# Side-chain swaps in a minibinder against a Spo0A domain protein

The target was the sporulation initiation factor Spo0A C-terminal domain-containing protein from Ruminococcus.

Target sequence: MKKSIEKRTRILLLALGITPNLIGYGYSASAICKLIEQRKARKKVSYCKLYEEVGKEFFSNGNRVERAIRNAIANTLPRNKVLWENILNFKCSGKLTVSEFLSLCAEKLLMSDE

Starting minibinder sequence: NLNSPAALAKYLSDRLILLAALASAARLVRENPELVRRYRAGEMTEAERADYEENYREVSPGEYRQMMQDLREFSEEVAAMV

Predicted starting complex, target first:
């Protein structure tokens, strides 16, 4: 049975060390799934609108969503740099923006969907 | 592609790395109830409380069970490849 994109996204985040006790976990999972849907539909991506849509789902707002995801990255990436580079197939130059993170996760999941 | 022994070995190695990372993540989440207890009991410095409120939340029993089920299913898939 093929796994849903929601399950595969949860597994990816957990493997990166982004865990459910972080507020940014739920926001990241939702944002990545929405981004994947947009890319499959070949839609132009607006990250600002993406964050707003996630915010509505969680009764929050786009600025809070972006900040929580940024903090989840800051809490996990420094101690997991090599793991992230291997899992997401990129070279980390020290900092990673929220949009770059979401894009890398969506790309990883889309490629494994081939 | 997975048609060669080398490609299959690489694929399996990547899955084992993911499994270890998932197990590590589960251990981190098991520490969450004590952090929540400290927050609720007022046993944090002002800086700790601000950090908690900005970044952390309580993991529900349902969320924990879902995480453990995902880990168990992934582990079973890797074991079936061996």
């Amino acid at each position: 049975m093929k796994k849903s994109i929601e399950k595969r996204t949860r597994i990816l985040l957990l493997a990166l060390g982004i865990t459910p006790n972080l507020i940014g976990y739920g926001y990241s999972a939702s944002a990545i799934c929405k981004l994947i849907e947009q890319r499959k539909a070949r839609k132009k991506v607006s990250y600002c609108k993406l964050y707003e849509e996630v915010g509505k789902e969680f009764f929050s707002n786009g600025n809070r969503v972006e900040r929580a995801i940024r903090n989840a990255i800051a809490n996990t990436l420094p101690r997991n740099k090599v793991l992230w580079e291997n899992i997401l197939n990129f070279k980390c130059s020290g900092k990673l923006t929220v949009s770059e993170f979401l894009s890398l996760c969506a790309e990883k999941l889309l490629m494994s969907d081939e | 592609n997975l048609n060669s022994p080398a490609a299959l070995a690489k694929y399996l190695s990547d899955r084992l790395i993911l499994l270890a990372a998932l197990a590590s993540a589960a251990r981190l989440v098991r520490e969450n109830p004590e952090l929540v207890r400290r927050y609720r009991a007022g046993e944090m410095t002002e800086a700790e409380r601000a950090d908690y409120e900005e970044n952390y939340r309580e993991v529900s029993p349902g969320e924990y069970r879902q995480m453990m089920q995902d880990l168990r299913e992934f582990s079973e898939e890797v074991a079936a490849m061996v």

Every structure and outcome here was predicted by a structural model and, however plausible, was never measured.

1. Status of R57→F: predicted affinity fell far below that of the starting design, our first template. In the binder's loop, R57 had hydrogen-bonded to the backbone of target P20, paired its own backbone with that of target N21, and rested against target N21, L22 and I23. With phenylalanine, the binder could not be placed reliably. An aromatic ring probably could not replace arginine's flexible reach and hydrogen-bond donors.

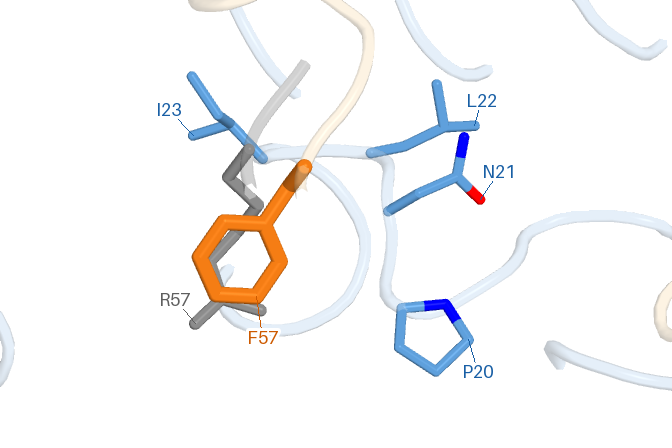
R57→F beside target P20, N21, L22 and I23, with the old side chain gray, the new one orange and target residues blue. Each close-up shows one of several predicted models, with close polar atoms joined by dashes; the text follows the consensus of the predictions, so the two can differ.

2. In this model, V59→I appeared to leave the binder better at binding the target. Both loop residues lay against target P20 and N21, so isoleucine's extra carbon may simply have filled that space better. The binder also shifted: on helix 1, S13 gained a hydrogen bond to target K108, L16 met target L83, and I17 met target A15, while binder L18 and L22 lost contacts. This mutant became the template.

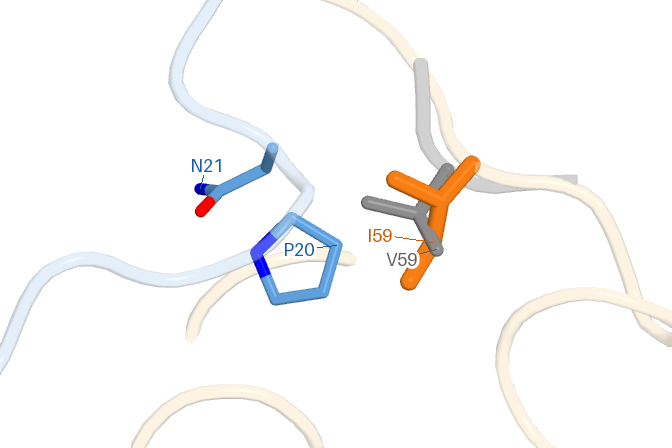
V59→I with target P20 and N21.

3. Once A21→R was introduced, the predicted interaction weakened sharply. This helix 1 alanine had nestled against target L14 and A15. Arginine instead reached target L83 and hydrogen-bonded to target N80, in a shifted pose lacking the new contacts of binder S13, L16 and I17. A long, charged side chain seemed ill suited to this nonpolar patch.

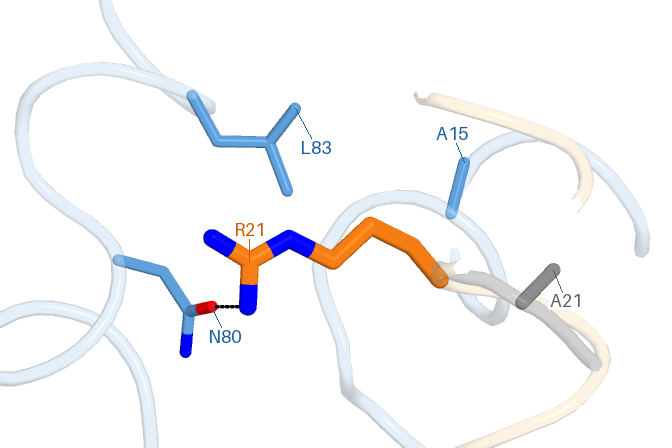
A21→R with target A15, N80 and L83, the old binder overlaid on the new pose.

4. Let's talk about L28→F. It hurt predicted binding. From helix 1, leucine had covered target T19, P20 and N21, whereas phenylalanine kept only T19 and N21. Among other changes, the salt bridge from binder E54 to target R64 disappeared, as did the hydrogen bond from binder N55 to target N71. The flat ring perhaps followed the target's loop less well.

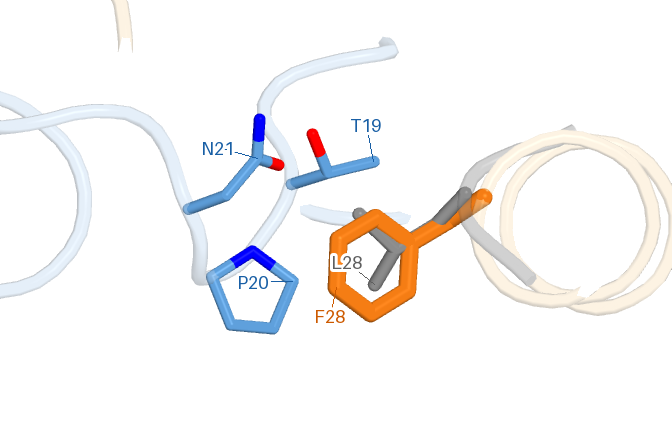
L28→F with target T19, P20 and N21.

5. Swapping in D70→V gave a much weaker binder in the prediction. On helix 3, aspartate had formed a salt bridge with target R10 and leaned on target K7 and I11. Valine retained only the I11 contact. Removing a negative charge that faced this basic stretch of the target was the likely cost.

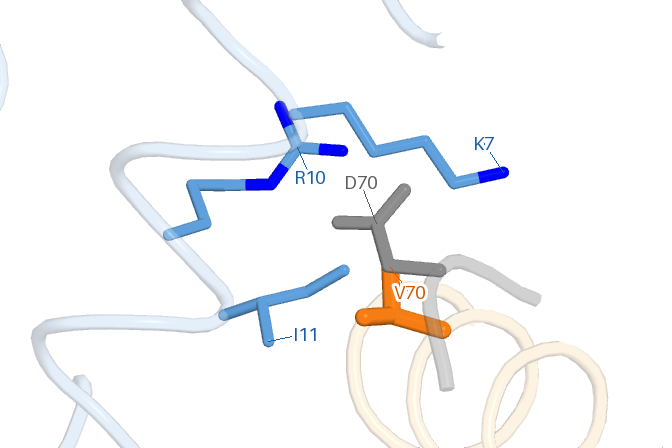
D70→V with target K7, R10 and I11.

6. Status of A21→L: computed affinity stayed about level with the template, which was kept. Leucine preserved the contacts with target L14 and A15 and added target I11, but binder L28 and M67 lost touch with target P20. Set beside the arginine mutant, this suggested that position 21 tolerated some extra bulk if it was nonpolar.

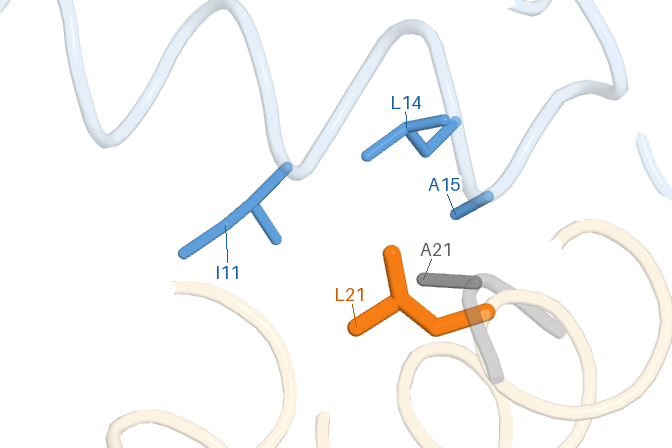
A21→L with target I11, L14 and A15.

7. In this model, L71→Y appeared to leave the binder worse at binding. The helix 3 leucine had sat against target L14, while tyrosine found no lasting partner on the target. Helix 1 also traded its newer contacts for some of those in the starting design. The larger, hydroxyl-tipped ring presumably fitted poorly where leucine had been.

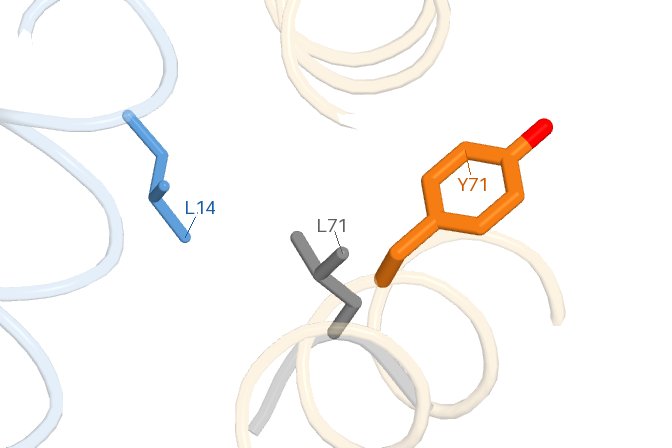
L71→Y with target L14.

8. Once E77→P was introduced, the modelled interaction persisted at about the same strength. The salt bridge from this helix 3 glutamate to target K3 vanished, and proline made no stable contact in its place. The bridge may have been dispensable, or offset by gains such as binder L71 meeting target I11. The swap was not carried forward.

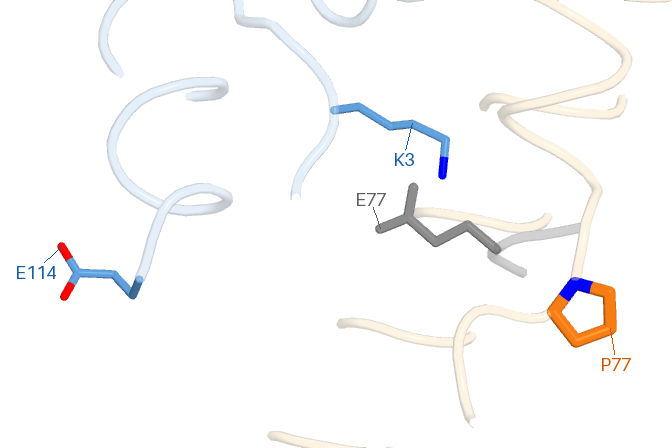
E77→P with target K3 and E114.

9. Let's talk about L71→E. It badly hurt predicted binding. Glutamate gave up leucine's contact with target L14, and the binder moved. New contacts, including a salt bridge from binder E77 to target R8, did not make up the difference. A carboxylate is costly to strip of water, which probably counted against it at this nonpolar spot.

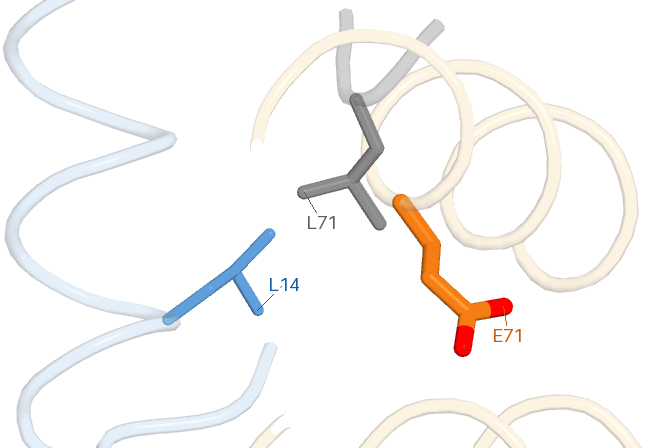
L71→E with target L14.

10. With N32→Y swapped in, the mutant was predicted to bind much like the template, which stayed in place. On helix 1, tyrosine still touched target N21 but lacked asparagine's hydrogen bond to it, suggesting that the bond was not essential. The pose shifted and binder S13, L16 and I17 left target K108, L83 and A15, so losing those contacts did not always carry a penalty.

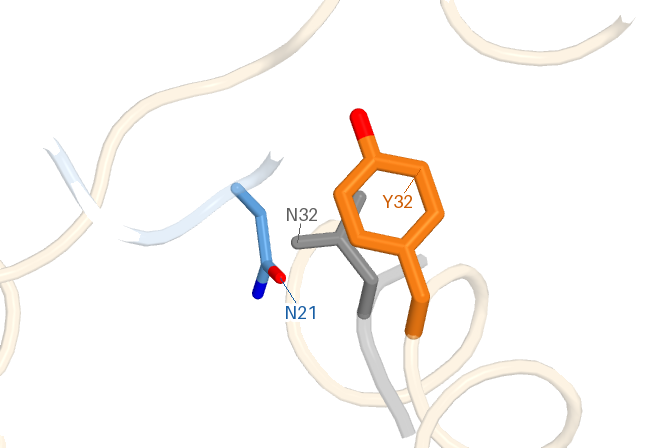
N32→Y with target N21.

11. Status of V36→R: predicted affinity diminished relative to the template. Neither residue at this helix 1 position touched the target consistently. The binder shifted, but with much the same gains and losses as in the harmless N32→Y swap, so the contacts did not explain this result.

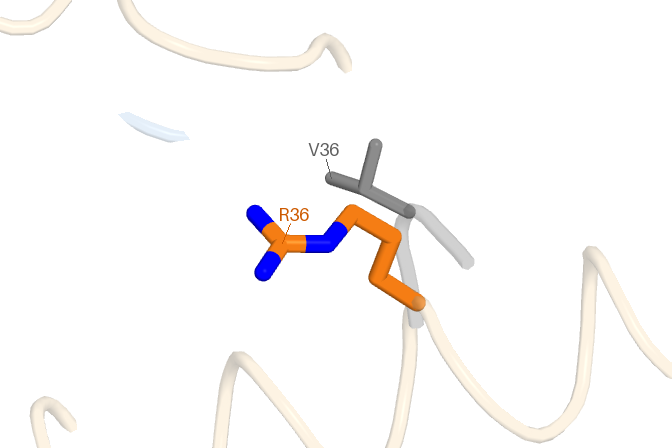
V36→R, with no target residue near enough to be drawn.

12. In this model, L71→Q appeared to leave the binder far worse at binding. The contact with target L14 was lost again, and the pose moved. Because glutamine is neutral, charge alone could not account for the trouble at this position. Tyrosine, glutamate and glutamine together pointed to a need for leucine's nonpolar character and shape.

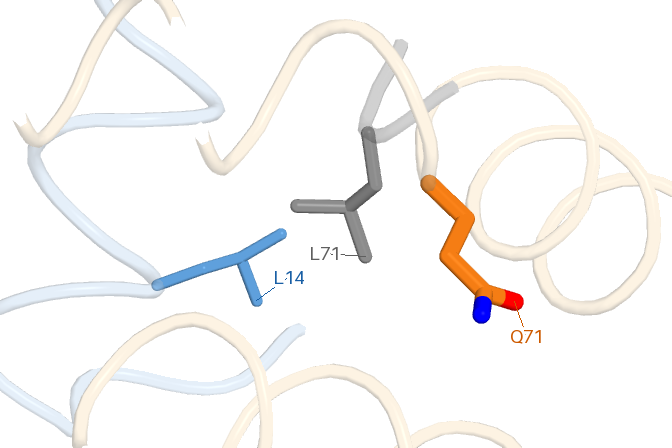
L71→Q with target L14.

13. Once I59→L was introduced, the computed interaction weakened. Leucine still lay against target P20 and N21, but the binder shifted and lost the helix 1 contacts that had arrived with isoleucine. Valine, isoleucine and leucine all touched the same partners, so the difference probably lay in shape, with only isoleucine combining the larger size with a branch next to the backbone.

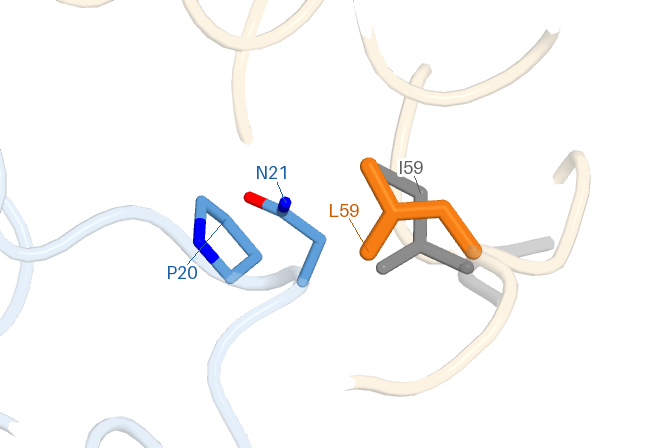
I59→L with target P20 and N21.

14. Let's talk about N55→D. It hurt predicted binding severely. On helix 2, asparagine had made a backbone-to-backbone hydrogen bond with target I23 and had both touched and hydrogen-bonded to target N71. Aspartate kept all of this and added a hydrogen bond to target N75 in a shifted pose. These local contacts did not explain the loss, though partly burying a new charge may have contributed.

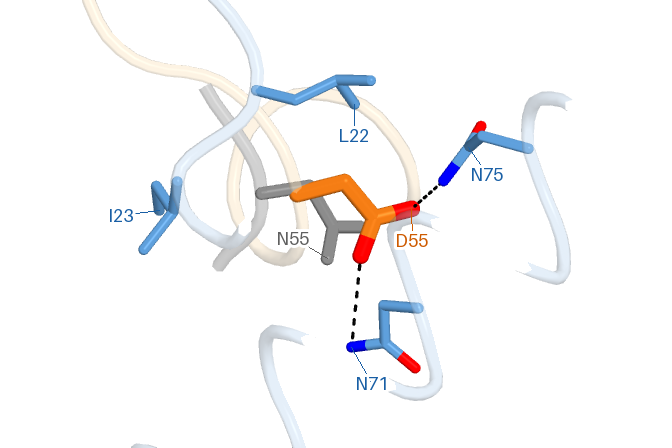
N55→D with target L22, I23, N71 and N75.

15. Swapping in L28→I produced a far weaker binder, according to the model. As the pose changed, isoleucine kept target T19 and picked up target G17 but abandoned target P20 and N21. Branching next to the backbone, though favored at loop position 59, may have been awkward in this helix. Both replacements for L28 had lost the P20 contact.

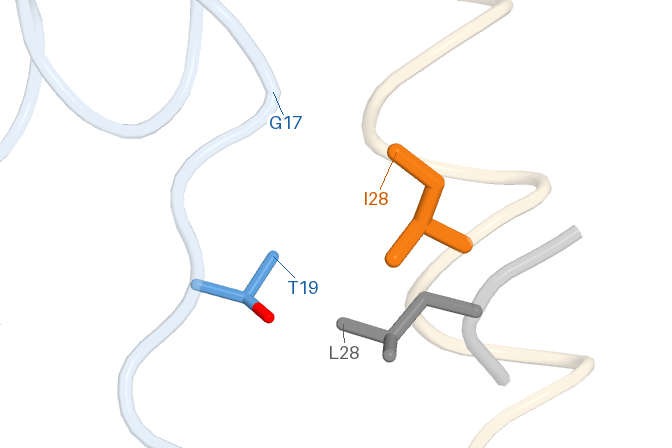
L28→I with target G17 and T19, the old binder overlaid on the new pose.

16. Status of Y56→R: predicted affinity improved over the template. In the binder's loop, tyrosine had touched target N21 and L22, while arginine touched only L22. Farther away, binder D14 gained a salt bridge to target R8 and binder F74 settled against it, although binder K10 brought a like charge close. The benefit may therefore have been indirect, since the local contacts did not account for it. This mutant became the template.

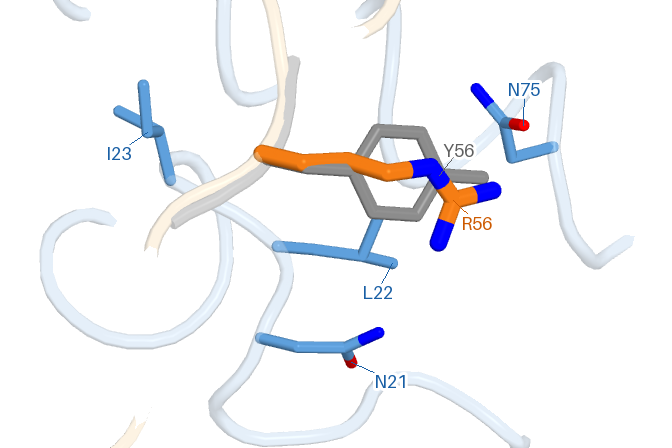
Y56→R with target N21, L22, I23 and N75.

17. In this model, L16→I appeared to leave the binder no better or worse at binding. On helix 1, leucine had rested on target L83 and I87, whereas isoleucine only grazed those residues and target N86. Elsewhere, binder E73 came to lie against target K7. A snug fit at position 16 seemed not to be critical, and the template kept its leucine.

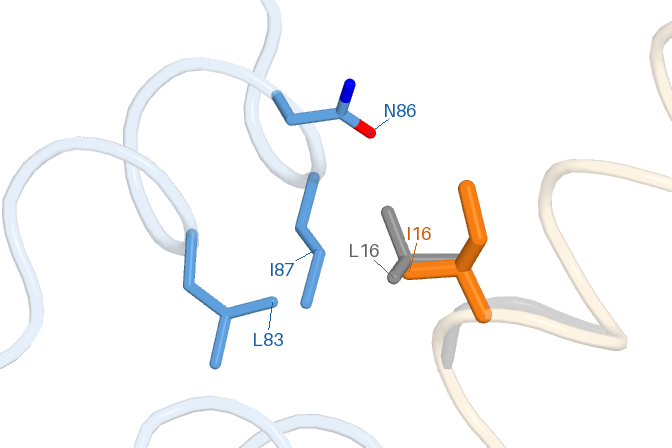
L16→I with target L83, N86 and I87.

The best design overall was mutant 16, which carried V59→I and Y56→R. It was predicted to bind far better than the starting design, with a confidently modelled interface.

Final sequence: NLNSPAALAKYLSDRLILLAALASAARLVRENPELVRRYRAGEMTEAERADYEENRREISPGEYRQMMQDLREFSEEVAAMV

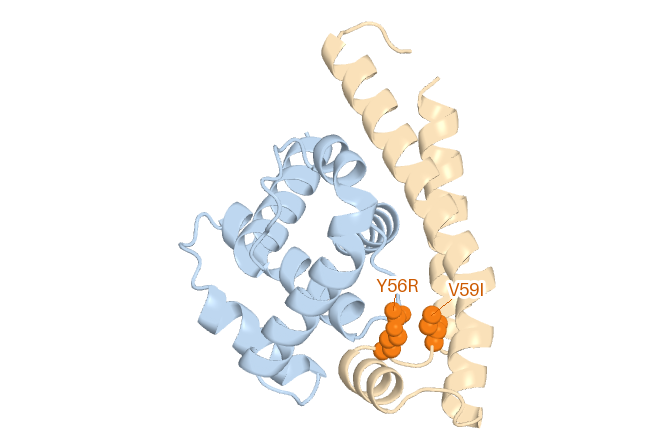
The whole final complex, with the target pale blue, the binder pale orange and the side chains from V59→I and Y56→R as orange spheres.

So what did this target want from a binder? The predictions favored a close fit around target T19 to I23. On the binder, that meant arginine at 57 for hydrogen bonding, isoleucine at 59 and leucine at 28 for shape, neutral asparagine at 55, and arginine over tyrosine at 56. Along the neighboring target helix, they favored leucine at binder position 71 against target L14, alanine or leucine at 21 against target L14 and A15, and aspartate at 70 opposite target R10.

Binder positions 16, 32 and 77 each tolerated the one swap tried. The predictions argued against polar replacements at 71, arginine at 21 or 36, aspartate at 55, and nonpolar replacements for R57 or D70. They also warned against treating leucine and isoleucine as interchangeable at 28 and 59, where moving a single methyl group was enough to weaken modelled binding.